Client: How does an antibody grip a site made mostly of small, uncharged residues, with few large side chains to enclose? That is the problem on this minor tail protein.

Target: MAVGRRFHSVTQRLTGAPVATGDTVVWRAPWPCRVTHIRAYRTGGAANAVNAKINSTNVLSANLTAGSSAFASGATDQTDDAGVGSGKMAAGDVLAFTVVSGDGTLLVLQADIEIDKDVTEL

Starting Fv: VH: QVQLKESGPGLVAPSQSLSITCTVSGFSLKHFQVSWIRQPPGKGLEWLGVIQGDGSAHYNSAFLSRLSISKDNSKSQVFLKMNSLQTDDTAIYYCVRQTNNGLDVWGAGTTVTVSS VL: DVLMTQTPLSLPVSLGDQASISCRSSQSLVGGGGYSLLEWYLQKPGQSPQLLIYKASDRFSGVPDRFSGSGSGTDFTLKINRVEAEDLGLYYCFQDAYLPWTFGGGTKLEIK

Folding the sequences together gives this model.
């Protein structure tokens, strides 16, 4: 039976003086899904570059500069079911946010996740 | 084959505005970033700003008051606008694809001369 | 702004020599994952710049192995083993760790 698309959101709030660079594991996928977007908001400092990883592979092909007055967003290629940058996760895959660089004192990070993306297209 | 191609006015009078169009092919502006970089005659490279997949832009603070970067994803075009040109804004202007691994594909550049 | 200082400004060589170009940043470029966010570009005469090295030491696709990058943090070196005629031109280092992203002043590699 086809059902509508299901969505999940993974969020993380990081603080520091400044926020430390590196990876923060935030989620283990319990079912197959796709990260469709990475979103980032910063306060303090001048800028942060961020990404995310599925296991050890970057989610975005270009690092995202966080927004300071609104969230900035990076999209995966939702038309690609296999390649780097597609956002595909198998059950058991691990999602981490990456603080690549910068000097913000607060980062709010979000991954948008779509489950059963193709169900409505049967 | 990823390509970027700049199209600009060539000659512009001082105090006027510059508009340059970057037409891209072989990649999606929704998933990649484009930077603008210029090179004055006989001088080094200068980063002007970047536009991200979601349309948000970040600028070099030296140009912040007079520089605007925008895009049209459906036309595969990125736009640079710079107001209040002076003769020292004479340069080759490049649009460049930016990735995690740097500025990997450069346009050929367009020469802009600011002269009365 | 992160200041990127390249030395020398001009580097005259004979073909087959080893060349070494230095880049120094005013603050550490080490980012997430332990990499330095430092790249090297070559601009051959009459051409657009081209990417040579990223993450301070990783060669970009198609770049000959006579090019090597080294260094971390604030001090970086590009070496060219056995300079060829096609290697002549302007070399730039670039940081994309901190906005605004900044280039070094350039080093001209030229025949002595």

Consultant: In principle, through backbone hydrogen bonds and close packing. All structures and outcomes here are computed, not measured. H: and L: mark the antibody's heavy and light chains, each numbered sequentially; unprefixed residues are the target's.

Client: Step 1 is H:Q52Y/L:L99H. H:Gln52 touches Thr65 and hydrogen-bonds to its backbone, while L:Leu99 rests against Ala47.

Consultant: The calculation strongly disfavors it and finds no reliable binding arrangement. Tyrosine may be unable to reproduce glutamine's bond, though either edit could be responsible.

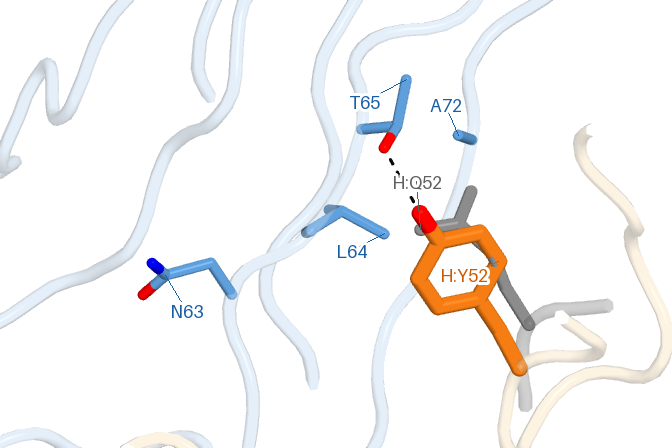
H:Q52Y near Asn63 and Thr65, with the old side chain gray, the new one orange and target residues blue. The close-ups each come from a single predicted structure, whose polar contacts are dashed; only those that persist from model to model count as bonds in the text.

Client: What about L:G32E/L:L37G? L:Gly32 shares a backbone hydrogen bond with Val100; L:Leu37 grazes Val100 and Ser101.

Consultant: It is predicted to bind worse. The L:Glu32 backbone bonds to Thr21 instead, L:Gly37 has no lasting contact, and L:Tyr35 meets Val100. H:His31 also loses its bond to Ser61, suggesting a wider shift.

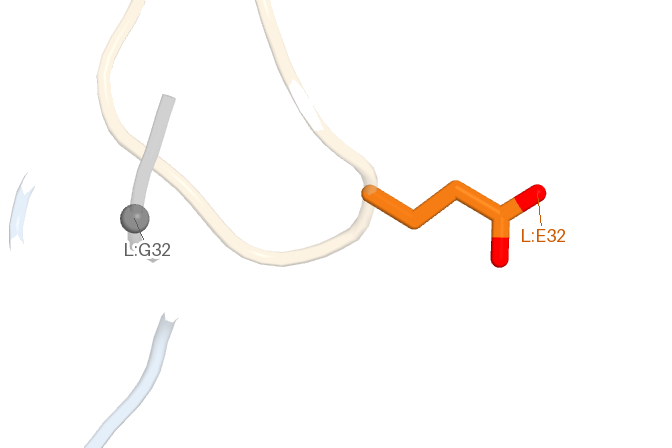
L:G32E, with the old binder overlaid on the new pose and no target residue close enough to draw.

Client: Step 3 is H:F32T/H:H58G. H:Phe32 brushes Ser61, and H:His58 lies against Thr65.

Consultant: Predicted binding is far worse, with no trustworthy pose. Removing both rings may cost packing and loop support.

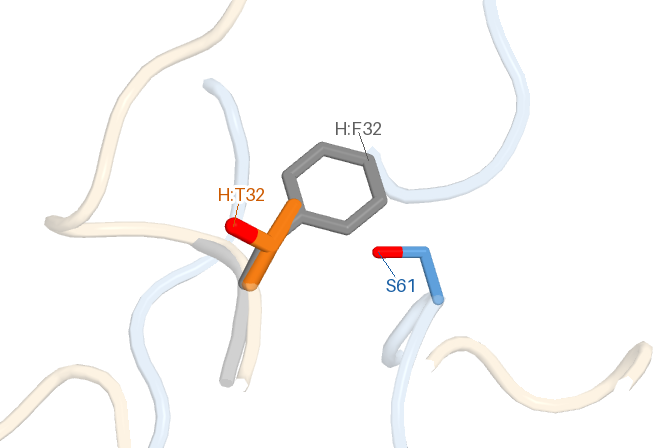
H:F32T beside Ser61.

Client: And L:G31R/L:G32Y? L:Gly31 skims Thr21 and Val100, beside the bond from L:Gly32 to Val100.

Consultant: This is strongly disfavored, and the placement is uncertain. Two bulky replacements may crowd this CDR-L1 loop.

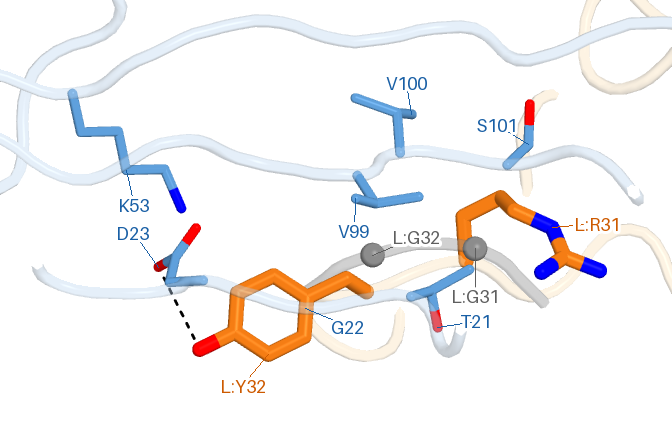
L:G31R/L:G32Y near Thr21, Gly22 and Val100.

Client: Step 5 is H:H31R/L:G31A. H:His31 touches Ala75, Thr76 and Asp77 and hydrogen-bonds with Ser61 and Thr76; L:Gly31 skims Thr21 and Val100.

Consultant: The calculation favors it, and it becomes the parent sequence for what follows. H:Arg31 gives up those bonds and Ala75, but lies along Thr76 and Asp77, forming a salt bridge with the latter. L:Ala31 packs against Val100. Charge pairing plausibly helps, although neither edit is isolated.

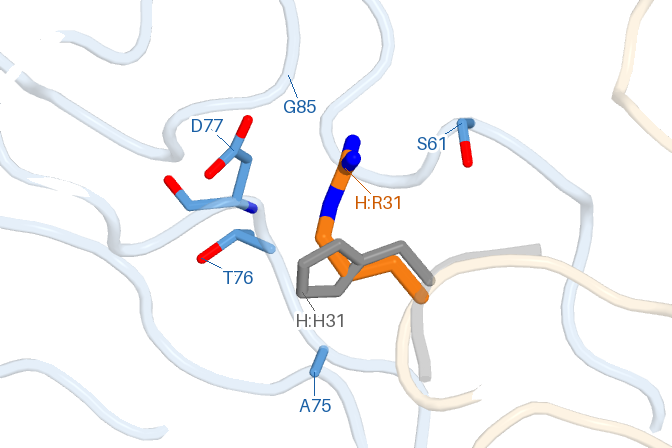
H:H31R near Thr76 and Asp77.

Client: How does H:D54G/L:G32T fare? H:Asp54 touches Ala72 and Ser73 and bonds to the Ser73 backbone; L:Gly32 bonds to Val100.

Consultant: It is predicted to bind worse. Both positions still bond to those partners, and L:Thr32 packs against Thr21 and Val100. H:Lys30 gains a hydrogen bond to Gln78, and H:Arg31 a salt bridge to Asp80. However, H:Asn100 loses its Ser61 packing and Ala62 bond, and L:Ala97 its Ser101 bond, perhaps outweighing the gains.

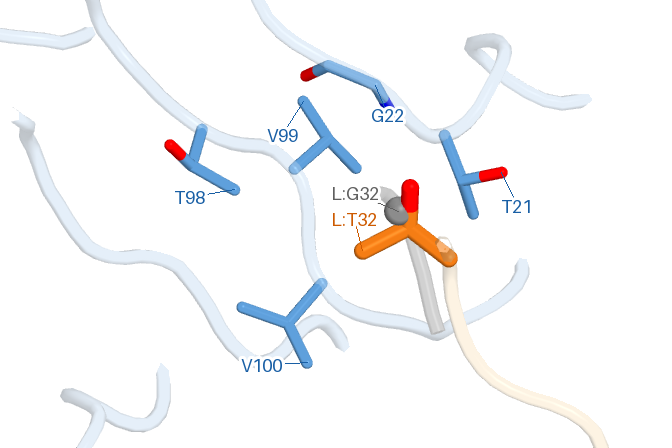
L:G32T near Thr21 and Val100.

Client: Step 7 is H:Q52T/L:Y98H. H:Gln52 bonds to Thr65, and L:Tyr98 leans on Gly102.

Consultant: It is heavily disfavored, leaving no dependable complex. Threonine may be too short to reach the Thr65 backbone.

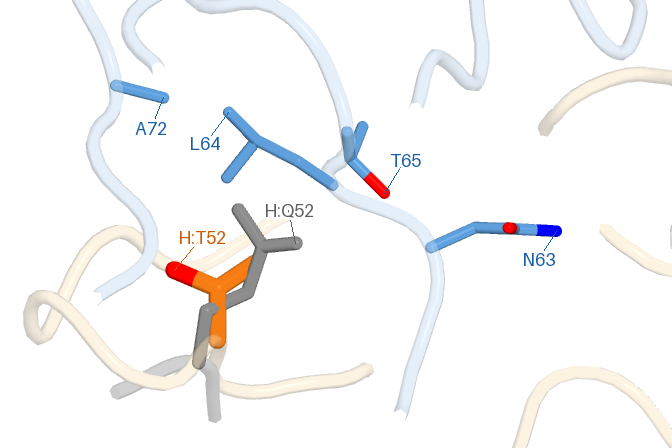
H:Q52T near Leu64 and Thr65.

Client: Next is H:D54T/L:L37K. H:Asp54 contacts Ala72 and Ser73; L:Leu37 just reaches Val100.

Consultant: Predicted binding is much worse, and no pose is convincing. A charge near hydrophobic Val100 could be costly, as could losing aspartate's hydrogen bond.

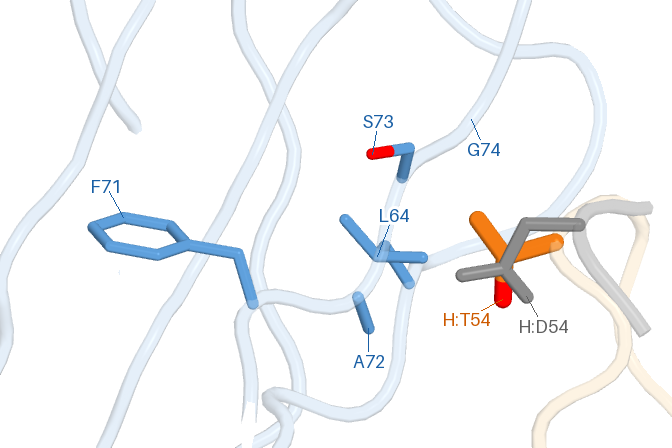
H:D54T overlaid on the earlier design's pose, near Ala72 and Ser73.

Client: What of H:F32L/L:G32S? H:Phe32 now rests on Ser61, and L:Gly32 bonds to Val100.

Consultant: The prediction is about unchanged, so the parent sequence stays. Both interactions survive, L:Ser32 packs against Thr21 and Val100, and H:Arg31 reaches Ala75, but H:Asn100 loses its Ala62 bond. Gains and losses may cancel.

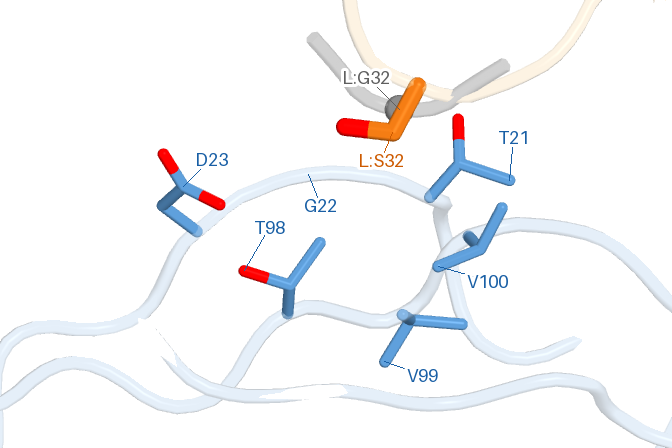
L:G32S near Thr21 and Val100.

Client: Step 10 is H:Q33N/L:L99F. H:Gln33 touches Ala62 and bonds to the Asn63 backbone; L:Leu99 touches Ala47.

Consultant: This is predicted to bind better, and both edits carry forward. The shorter H:Asn33 keeps the bond without the Ala62 contact, while L:Phe99 spans Ala47 and Thr65. Its ring may cover their methyl groups better, but the gain belongs to the pair.

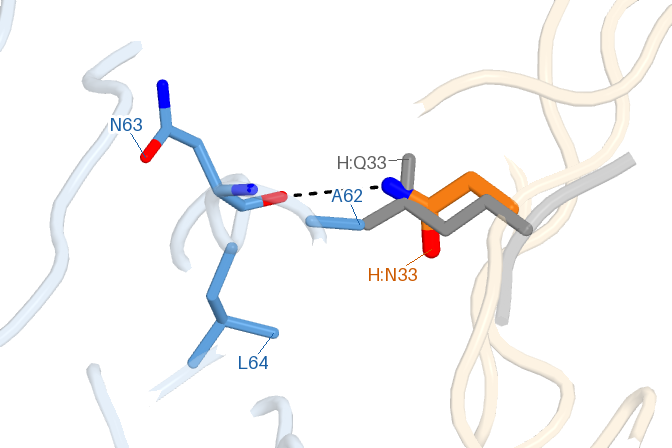
H:Q33N beside Ala62, Asn63 and Leu64.

Client: And H:Q52H/L:G32F? The old residues bond to the backbones of Thr65 and Val100, respectively.

Consultant: The calculation strongly disfavors it, without settling on a pose. Histidine may miss glutamine's bonding geometry, and phenylalanine may crowd CDR-L1.

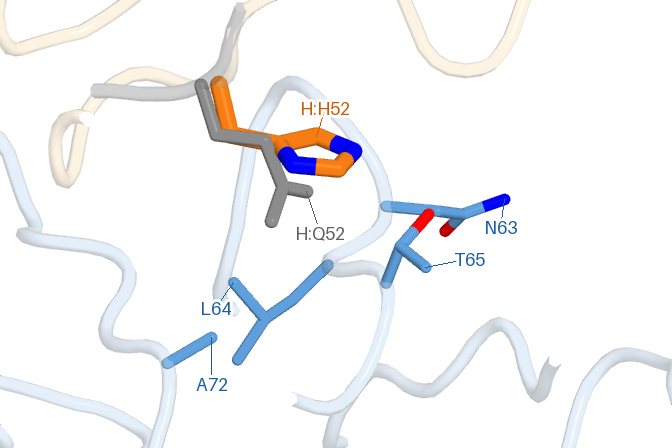
H:Q52H overlaid on the earlier design's pose, near Asn63 and Thr65.

Client: Step 12 is H:F32Y/L:L37F. H:Phe32 contacts Ser61; L:Leu37 grazes Val100 and Ser101.

Consultant: It is predicted to bind far worse. H:Tyr32 still meets Ser61 and L:Phe37 packs against Val100, so the contacts do not explain the drop.

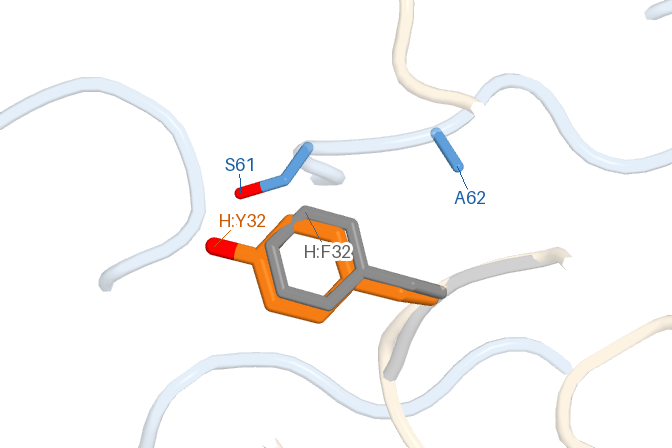
H:F32Y beside Ser61 and Ala62.

Client: How about L:G32A/L:Y98F? L:Gly32 bonds to Val100, and L:Tyr98 touches Gly102.

Consultant: Predicted binding is roughly level, and neither edit is kept. L:Ala32 retains the bond and adds packing against Thr21, Gly22 and Val100, while L:Phe98 makes no stable contact. Those packing changes may matter little.

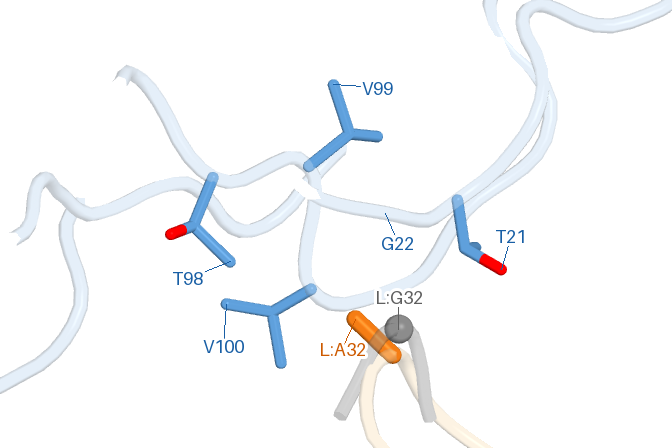
L:G32A near Thr21, Gly22 and Val100.

Client: Step 14 is L:A31G/L:Y98A. L:Ala31 sits against Val100, and L:Tyr98 against Gly102.

Consultant: It is favored and becomes the parent sequence. The restored L:Gly31 only skims Thr21 and Val100, L:Ala98 has no persistent contact, and L:Ala97 loses its Ser101 bond. L:Leu37 now packs against Val100. Smaller residues may let the loops settle, but the contacts alone do not explain the gain.

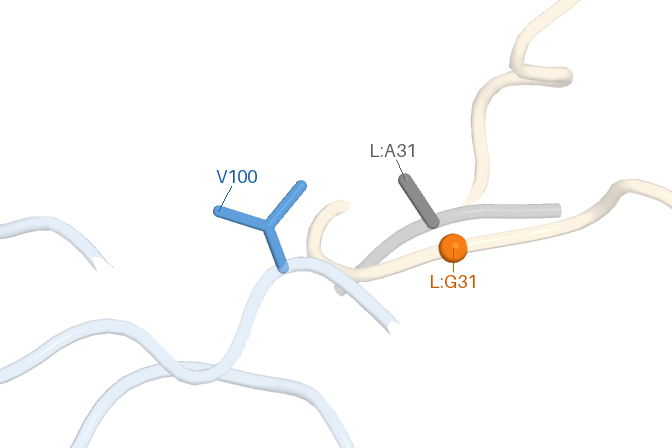
L:A31G beside Val100.

Client: Which design is best overall?

Consultant: The one carrying H:H31R/H:Q33N/L:Y98A/L:L99F. It is predicted to bind far better than the start, with a confidently modelled interface: VH: QVQLKESGPGLVAPSQSLSITCTVSGFSLKRFNVSWIRQPPGKGLEWLGVIQGDGSAHYNSAFLSRLSISKDNSKSQVFLKMNSLQTDDTAIYYCVRQTNNGLDVWGAGTTVTVSS VL: DVLMTQTPLSLPVSLGDQASISCRSSQSLVGGGGYSLLEWYLQKPGQSPQLLIYKASDRFSGVPDRFSGSGSGTDFTLKINRVEAEDLGLYYCFQDAAFPWTFGGGTKLEIK

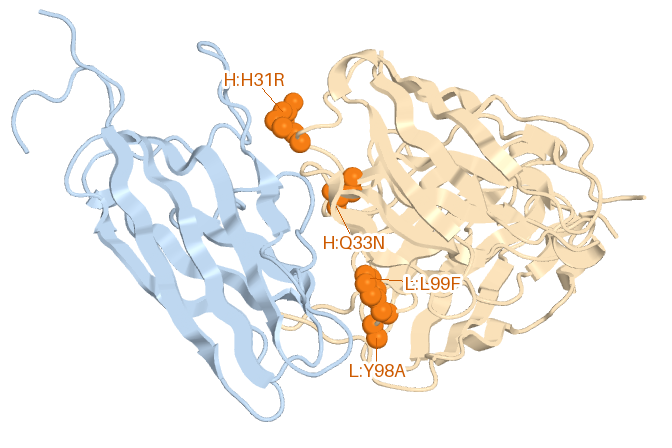
The final complex, with the target pale blue, the binder pale orange and side chains differing from the start as orange spheres.

Client: What does this target want from a binder?

Consultant: The predictions favor polar side chains that bond to its backbone: H:Asn100 along Leu60 to Asn63, H:Asn33 at Asn63, H:Gln52 at Thr65 and H:Asp54 at Ser73. Around them, positive H:Arg31 pairs with Asp77, H:Phe32 covers Ser61, H:His58 meets Thr65, and aromatic L:Phe99 spans Ala47 and Thr65. Val100 takes hydrophobic packing from L:Leu37 and a backbone bond from L:Gly32, where alanine or serine appears tolerable. L:Ala98 can stay small.

They disfavor designs that replace H:Gln52, H:Asp54 or L:Leu37, put threonine or tyrosine at H:Phe32, or enlarge L:Gly32 beyond serine. Because the edits come in pairs, each of these preferences remains an inference.